Side-chain preferences of a minibinder against a Leptospira lysophospholipase

The surface covered by the binder was a largely hydrophobic stretch of a putative lysophospholipase from Leptospira interrogans, made up of a β-strand and the helices on either side. The target sequence may represent only one domain of the protein. The binder was a 66-residue miniprotein. All structures were computed, and the effect of each mutation was judged from the modelled interface rather than measured.

Target sequence: MSEIESGFFQSGGYNLSYKIHKNGKEDSILLFHGFQDASDTFLYQFPFLSKHFNIYRFDYRGHGDSEWIREGNYHFIQTLVDVKTFVSKFLPEKFHILGHSMGGGIGARFAGIYPEKILSIVCLEGFMSIQNPELEKNV

Starting binder sequence: RVRYREGPDSFADAVDEVKDGAVLIYRTPDGKALYSEREFSIEEALEFLLAAKNGDEEALEEILER

The predicted pose of the binder on its target:
Amino acid sequence: MSEIESGFFQSGGYNLSYKIHKNGKEDSILLFHGFQDASDTFLYQFPFLSKHFNIYRFDYRGHGDSEWIREGNYHFIQTLVDVKTFVSKFLPEKFHILGHSMGGGIGARFAGIYPEKILSIVCLEGFMSIQNPELEKNV
Amino acid sequence: RVRYREGPDSFADAVDEVKDGAVLIYRTPDGKALYSEREFSIEEALEFLLAAKNGDEEALEEILER
Repeated sequence: MSEIESGFFQSGGYNLSYKIHKNGKEDSILLFHGFQDASDTFLYQFPFLSKHFNIYRFDYRGHGDSEWIREGNYHFIQTLVDVKTFVSKFLPEKFHILGHSMGGGIGARFAGIYPEKILSIVCLEGFMSIQNPELEKNV
Repeated sequence: RVRYREGPDSFADAVDEVKDGAVLIYRTPDGKALYSEREFSIEEALEFLLAAKNGDEEALEEILER
């Protein structure tokens, strides 16, 4: 029986929206969404991912249900700090990464800083590749 | 192409080398990396993730060489 925990966590003075799919699995995966997107960008992959992983995801500052950016520039370094905060609070010691576009780059950089935590990394390019797998077959 | 790295911090070095673009990377139990920088379908990505969680290096190498 699976259950989705939803909530918010504090990072750098921002309130960030997260979801955890508690699928009763031994393995965990952290999802990294792309620019101008949100953590549910992987919607069509949840059935497969839920069969094999507990799923961890959050919306970056100014994305999805997370707090909007109040002023100044946003930098992916700040997003890396937010990822570390989320991982420290919720993730097990070791996990897998699935990232899309900009999210792939953020995930890879996180893994470079904390390589001992990471079991594998998949970085996807092309927005169409994650929306509907059947569309890729027609290309 | 399939790439393999040995030595201390070899996984971290592989990750630093592949900054952008499509990539599949597996960290072996001893901290080394099996990886490929190539375009792939979402179905291949999901196959890779399953093989990685099972530690099935033969399957991983097959996927990486496509």

In the starting model, the binder's second strand paired with the target through backbone hydrogen bonds from Val23, Ile25 and Arg27 to target Cys123, Ile121 and Leu119, respectively. Its first helix lay against the target around Ala108 and Pro115, while its second covered Val122, Leu124 and the helix bearing Gln45 and His52. Each variant was made from, and compared with, the best design so far, termed the template.

Phe11Leu/Val23Ala raised predicted affinity. In the binder's first helix, Phe11 had touched target Pro115, Ile118 and Ile121, and leucine retained the first two. On the binder strand, Ala23 gave up the packing of valine against target Cys123 but preserved the backbone hydrogen bond. Binder Ala12 also moved its contact from target Pro115 to Gly112. Smaller side chains may have let helix and strand settle more comfortably, although neither mutation could be credited alone. This variant became the template.

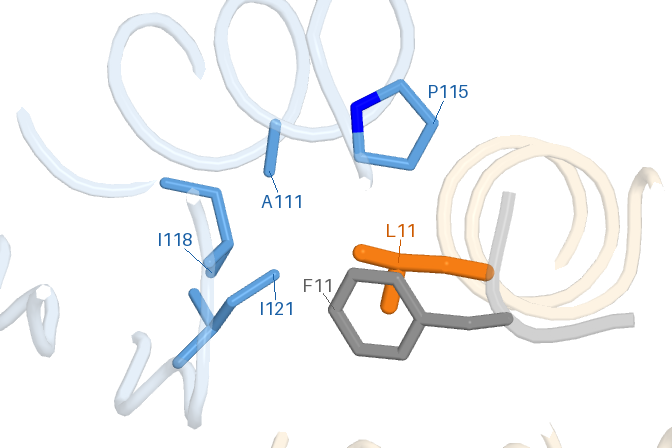
Phe11Leu beside target Ala111, Pro115, Ile118 and Ile121, with the old side chain in gray, the new one in orange and target residues in blue. These views use one predicted model apiece and draw its polar contacts as dashes; the text follows the consensus of the predictions, so the two can differ.

Leu11Ile/Leu50Val left predicted binding essentially unchanged. Binder Ile11 touched target Ala111 in place of Ile118 and remained against Pro115. In the second helix, Val50 kept the contact with target His52 and added Phe48, while binder Lys53 lost its salt bridge to target Asp27. These conservative aliphatic exchanges appeared to be tolerated, but the template was retained.

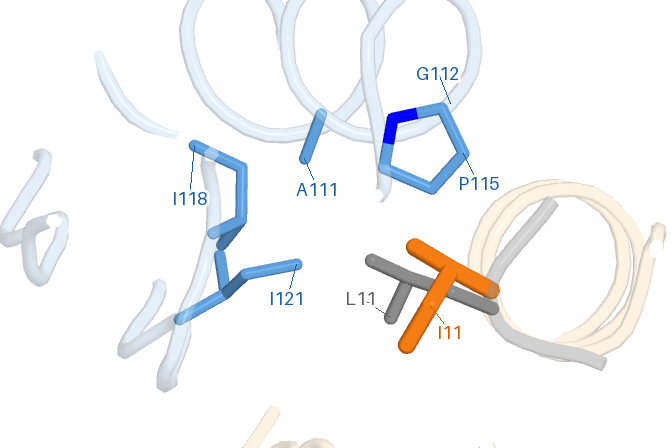
Leu11Ile among target Ala111, Gly112, Pro115, Ile118 and Ile121.

Predicted affinity was lower for Ala23Leu/Leu46Glu. Binder Leu23 maintained the backbone bond to target Cys123 without gaining any packing, and neighbouring Ala22 lost contact with target Glu125. Glu46, in the second helix, still lay against target Phe48, but offered that aromatic ring a charged side chain instead of a hydrophobic one. Either crowding on the strand or this poorer match could have been responsible.

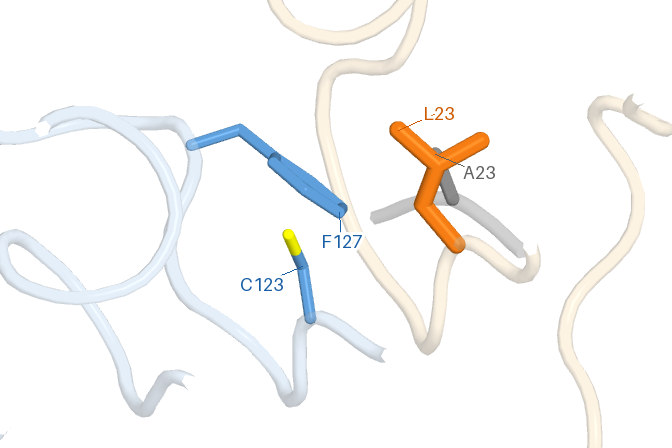
Ala23Leu near target Cys123 and Phe127.

Leu11Ile/Leu24Phe also weakened predicted binding. Binder Ile11 again exchanged target Ile118 for Ala111, and Phe24, on the pairing strand, touched target Val122 as leucine had. However, binder Phe40 lost both Val122 and Leu124 of the target, and Ile42 lost Leu124. Since Ile11 had been tolerated earlier, the likelier cause was the ring at position 24 displacing its neighbours from this hydrophobic patch.

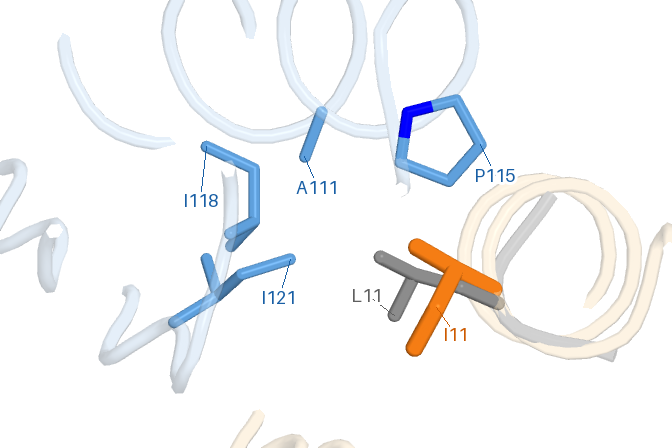
Leu11Ile with target Ala111, Pro115, Ile118 and Ile121.

With Leu11Tyr/Arg27Trp, predicted affinity fell sharply. Binder Tyr11 touched only target Ala111, while Trp27 packed against Pro115 and Ile118, the former partners of Leu11. Tryptophan kept the backbone pairing with target Leu119 and removed a positive charge from the vicinity of Lys94, but it lost the hydrogen bond that the template's Arg27 made to the backbone of Pro115. Two large rings may have been more than this corner could accommodate.

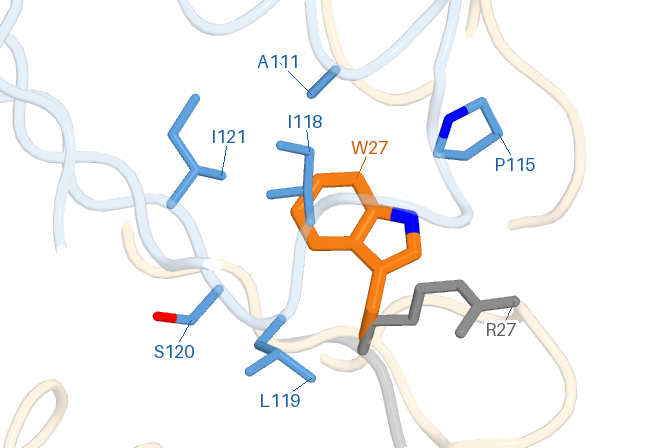
Arg27Trp alongside target Pro115, Ile118, Leu119 and their neighbours.

Ile42Val/Leu50Pro gave much weaker predicted binding. Both positions lay in the binder's second helix. The shorter Val42 touched target Ser129 instead of Gln45 and Leu124. Pro50 contacted target Phe48 and His52, and the salt bridge from binder Lys53 to target Asp27 disappeared, just as with the tolerated Val50. The difference therefore probably came from the lost packing at position 42, or from proline, which lacks the amide hydrogen a helix needs.

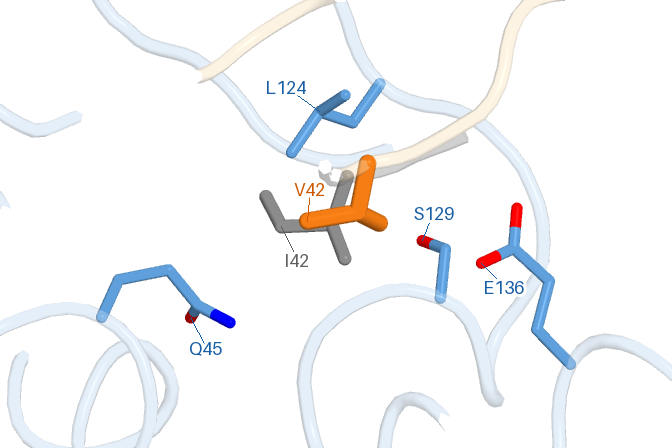
Ile42Val with target Gln45, Leu124, Ser129 and Glu136.

Ile25Leu/Ala52Leu lowered predicted affinity substantially. Binder Ile25 had both hydrogen-bonded to and packed against target Ile121, whereas Leu25 only grazed it. In the second helix, Ala52 had made slight contact with target His96 and Ser120, and leucine now pressed on Ser120. The binder shifted, and its Leu11 left target Pro115 and Ile118. Losing a β-branched residue, well suited to a strand, or wedging a larger one under the helix could each have disturbed the pairing.

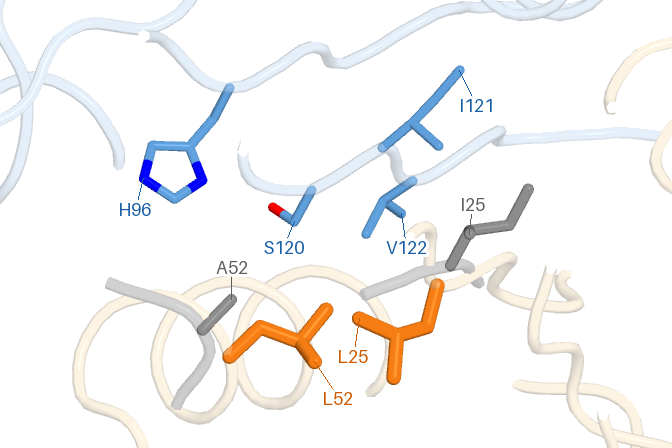
Ile25Leu/Ala52Leu beside target His96, Ser120, Ile121 and Val122.

For Ala23Asn/Arg27His, predicted binding was far weaker. Both binder residues preserved their strand pairing, and Asn23 added packing and a further hydrogen bond to target Cys123. His27 bonded to the backbone of target Ile118 instead of Pro115. Elsewhere, binder Ala12, Ala22 and Phe40 lost target Gly112, Glu125 and Val122, respectively, suggesting that the new local interactions came at the expense of the wider fit.

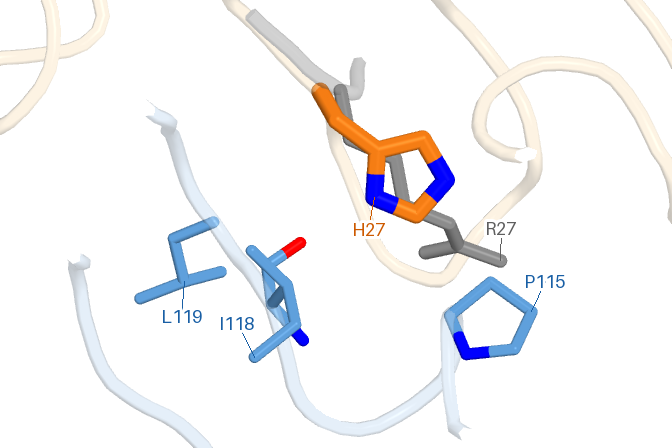
Arg27His near target Pro115, Ile118 and Leu119.

Ala12Asn/Leu49Arg caused a large drop in predicted affinity. The variant could not be placed reliably on the target, so its contacts were unknown. In the template, binder Ala12 sat against target Gly112, and binder Leu49, in the second helix, rested on target Ile29, Phe53 and Val122. Burying a charge among those three hydrophobic residues would be costly, although asparagine might also have contributed.

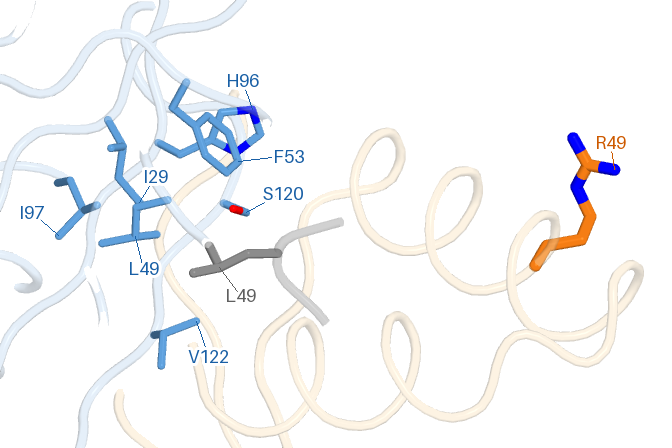
Leu49Arg, with the variant laid onto the template's pose, among target residues including Ile29, Phe53 and Val122.

Ala23Trp/Arg27Trp likewise made predicted binding much weaker. Binder Trp23 packed against target Cys123 and kept its backbone bond. Trp27 covered target Pro115 and Ile118, but lost the hydrogen bonds to both Pro115 and Leu119, and binder Leu11 no longer reached Ile118. The added bulk appeared to loosen one end of the strand pairing.

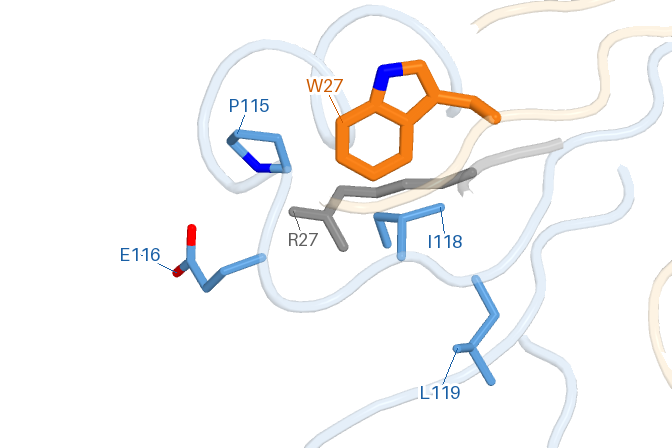
Arg27Trp with target Pro115, Glu116, Ile118 and Leu119.

Predicted affinity was markedly lower with Ala22Arg/Tyr26Arg. In the loop preceding the binder strand, Arg22 touched target Leu124 rather than Glu125 and formed no salt bridge. Arg26, like the tyrosine before it, only brushed target Leu119 and Ser120, while binder Leu11 lost target Pro115. These modest changes did not readily explain so large an effect.

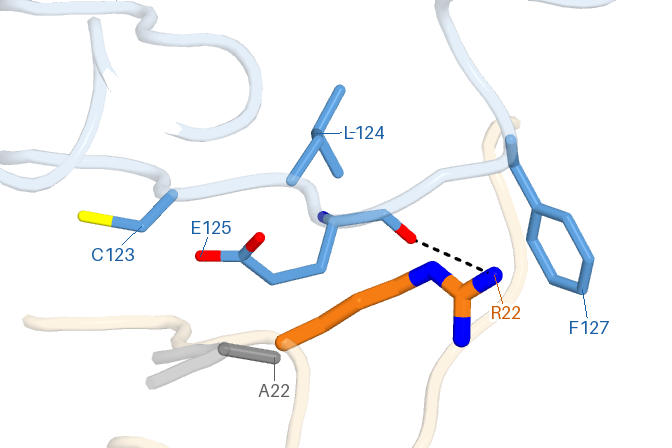
Ala22Arg near target Cys123, Leu124, Glu125 and Phe127.

Leu49Glu/Ala52Asn greatly weakened predicted binding, and no dependable arrangement of the complex emerged. Glutamate replaced the binder leucine that had covered target Ile29, Phe53 and Val122, while asparagine enlarged the alanine facing target His96 and Ser120. Charges of both signs at binder position 49 had now accompanied an uncertain pose, consistent with a need for a hydrophobic residue, though neither had been tested alone.

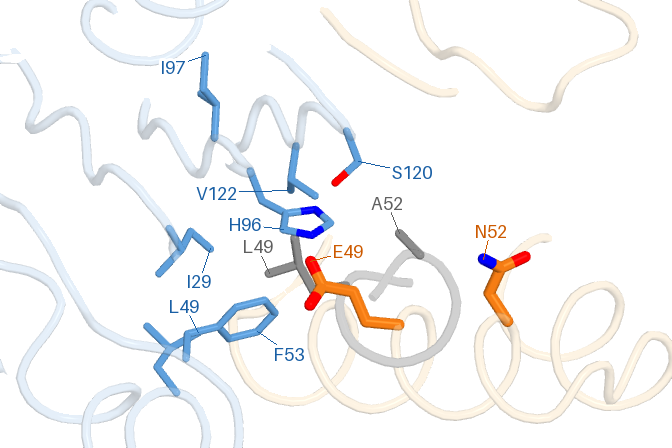
Leu49Glu/Ala52Asn, with the variant laid onto the template's pose, near target Ile29, Phe53, His96, Ser120 and Val122.

Asp20Gln/Tyr26Met had a much lower predicted affinity. Binder Asp20, in a loop, had formed a salt bridge with target Arg109, whereas neutral glutamine found no lasting partner. Met26 packed against target Ser120 more than tyrosine had. The lost charge pair offered one explanation; another was that Tyr26, which had little contact with the target, supported the binder's own fold.

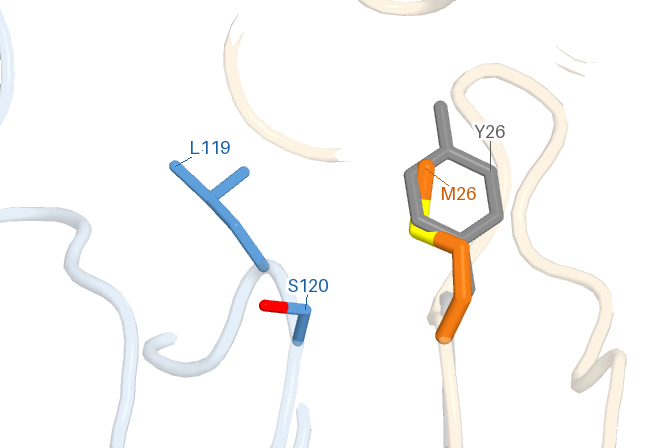
Tyr26Met beside target Leu119 and Ser120.

Ala12Asn/Ile42Trp produced far weaker predicted binding. Binder Asn12 remained against target Gly112, and Trp42 added target Phe42 and Leu98 to the existing contacts with Gln45 and Leu124. Binder Phe40, however, came away from target Val122 and Leu124. The larger ring may have won its contacts by displacing this neighbour, and asparagine, a poorer helix former than alanine, may have added to the cost.

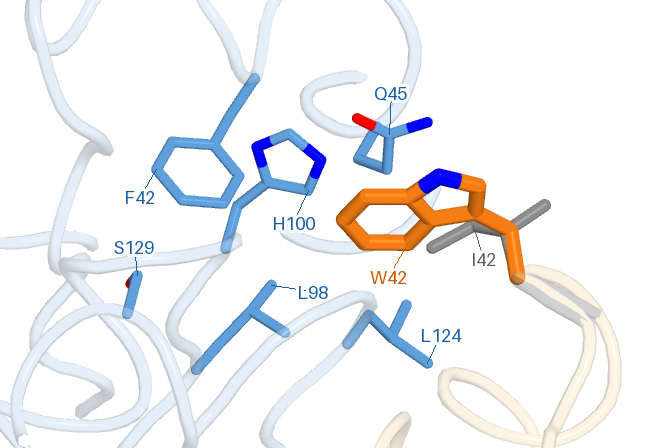
Ile42Trp among target Phe42, Gln45, Leu98, His100, Leu124 and Ser129.

Lys19Arg/Ala52Tyr reduced predicted affinity considerably. The binder loop residue at position 19 remained peripheral, grazing target Met128 instead of Arg109. Tyr52 packed against target His96 and Leu119, while adjacent binder Lys53 lost target Phe53. As with the earlier enlargements at position 52, the result suggested that the helix needed a small residue there to lie close to the target.

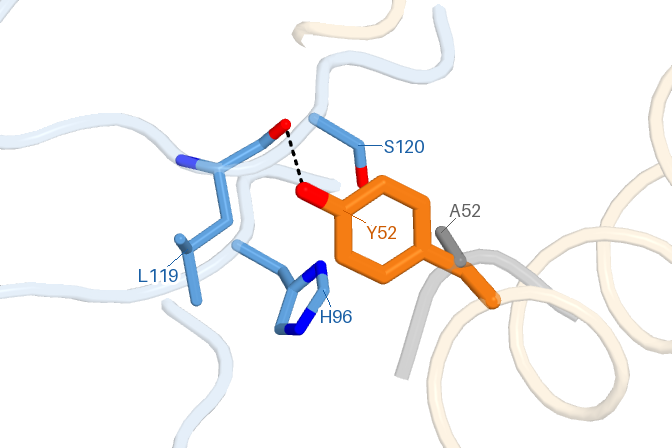
Ala52Tyr with target His96, Leu119 and Ser120.

Predicted binding was also much weaker for Leu24Tyr/Ala52Arg, whose position on the target was too uncertain for contacts to be assigned. Binder Leu24 had rested on target Val122, and Ala52 had lain near His96 and Ser120. An aromatic ring at the first site and added bulk at the second had each accompanied losses before, so crowding at either was plausible.

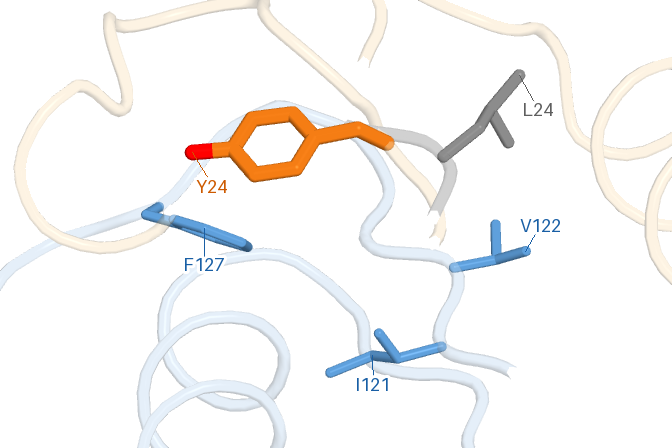
Leu24Tyr near target Ile121, Val122 and Phe127.

Ser10Ala/Asp13Glu led to higher predicted affinity. Neither position, both in the binder's first helix, made a persistent contact with the target before or after mutation, and the only gain was packing of binder Arg27 against target Pro115. Alanine and glutamate generally favor helices more than serine and aspartate do, so the benefit may have come indirectly from a steadier helix. This variant became the template.

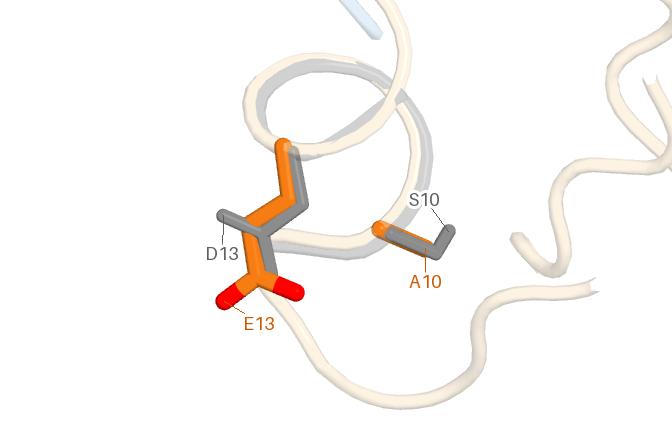
Ser10Ala/Asp13Glu, with no target residue close enough to be drawn.

On this template, Leu11Ile/Phe48Tyr sharply weakened predicted binding. Binder Ile11 kept target Pro115 but lost Ile118, and Arg27 moved its packing from target Pro115 to Leu119. Binder Tyr48, in the second helix, still touched target Val122. The contacts alone hardly accounted for the loss, but the earlier tolerance of Ile11 cast suspicion on the new hydroxyl group in a hydrophobic setting.

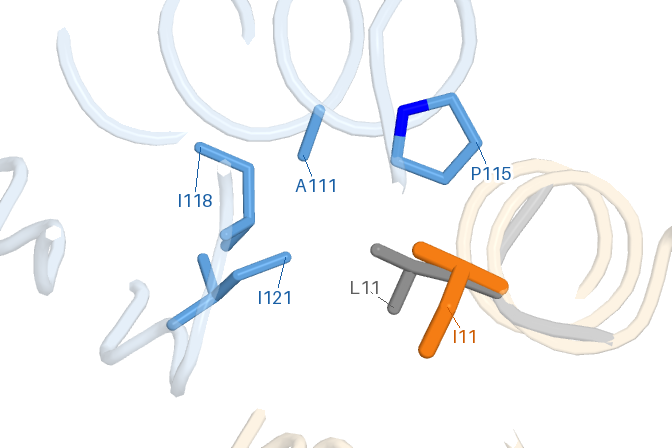
Leu11Ile next to target Ala111, Pro115, Ile118 and Ile121.

Asp20Asn/Tyr26Lys resulted in far lower predicted affinity. Binder Asn20 lost the salt bridge to target Arg109 and only skimmed Glu125 and Gly126, while Lys26 had no stable target contact. Binder Asp16 took over the bridge, but Phe40 lost target Val122 and Leu124. Because both replacements of Asp20 came with a replacement of Tyr26, their effects could not be separated.

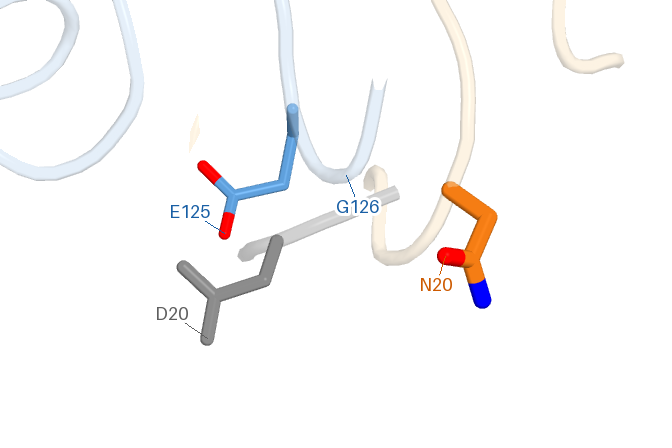
Asp20Asn near target Glu125 and Gly126, with the old binder laid onto the new pose.

The best design overall carried Ser10Ala/Phe11Leu/Asp13Glu/Val23Ala. Its predicted affinity was higher than that of the starting binder, and its interface was modelled with confidence.

Final binder sequence: RVRYREGPDALAEAVDEVKDGAALIYRTPDGKALYSEREFSIEEALEFLLAAKNGDEEALEEILER

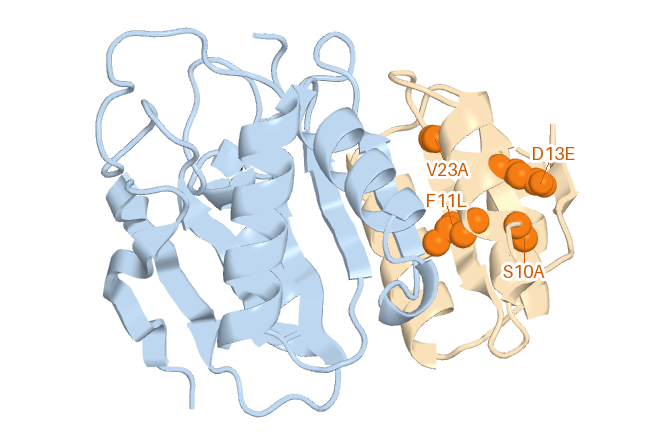
The whole final complex, with the target in pale blue, the binder in pale orange and side chains that differ from the start as orange spheres.

Although mutations were always paired, leaving single-position preferences as inferences, the predictions favored a binder that paired closely with the target strand at Leu119, Ile121 and Cys123. On the binder strand, this meant a small residue at position 23, leucine rather than an aromatic at 24, isoleucine at 25, and arginine at 27 to reach the backbone of target Pro115. The first helix did best with a medium aliphatic residue at 11 against Pro115, alanine at 12 against Gly112, and helix-favoring residues at 10 and 13, away from the interface. Tyr26 and the Asp20 salt bridge to target Arg109 were best retained.

On the other flank, the predictions favored hydrophobic cover from binder Phe40, Ile42 and Phe48 over target Val122 and Leu124, from Leu46 over target Phe48, and from Leu49 over target Ile29, Phe53 and Val122, with alanine at binder position 52. They disfavored charged or polar groups in this patch, proline within the second helix, and larger side chains that gained contacts of their own while pushing neighbouring residues off the target.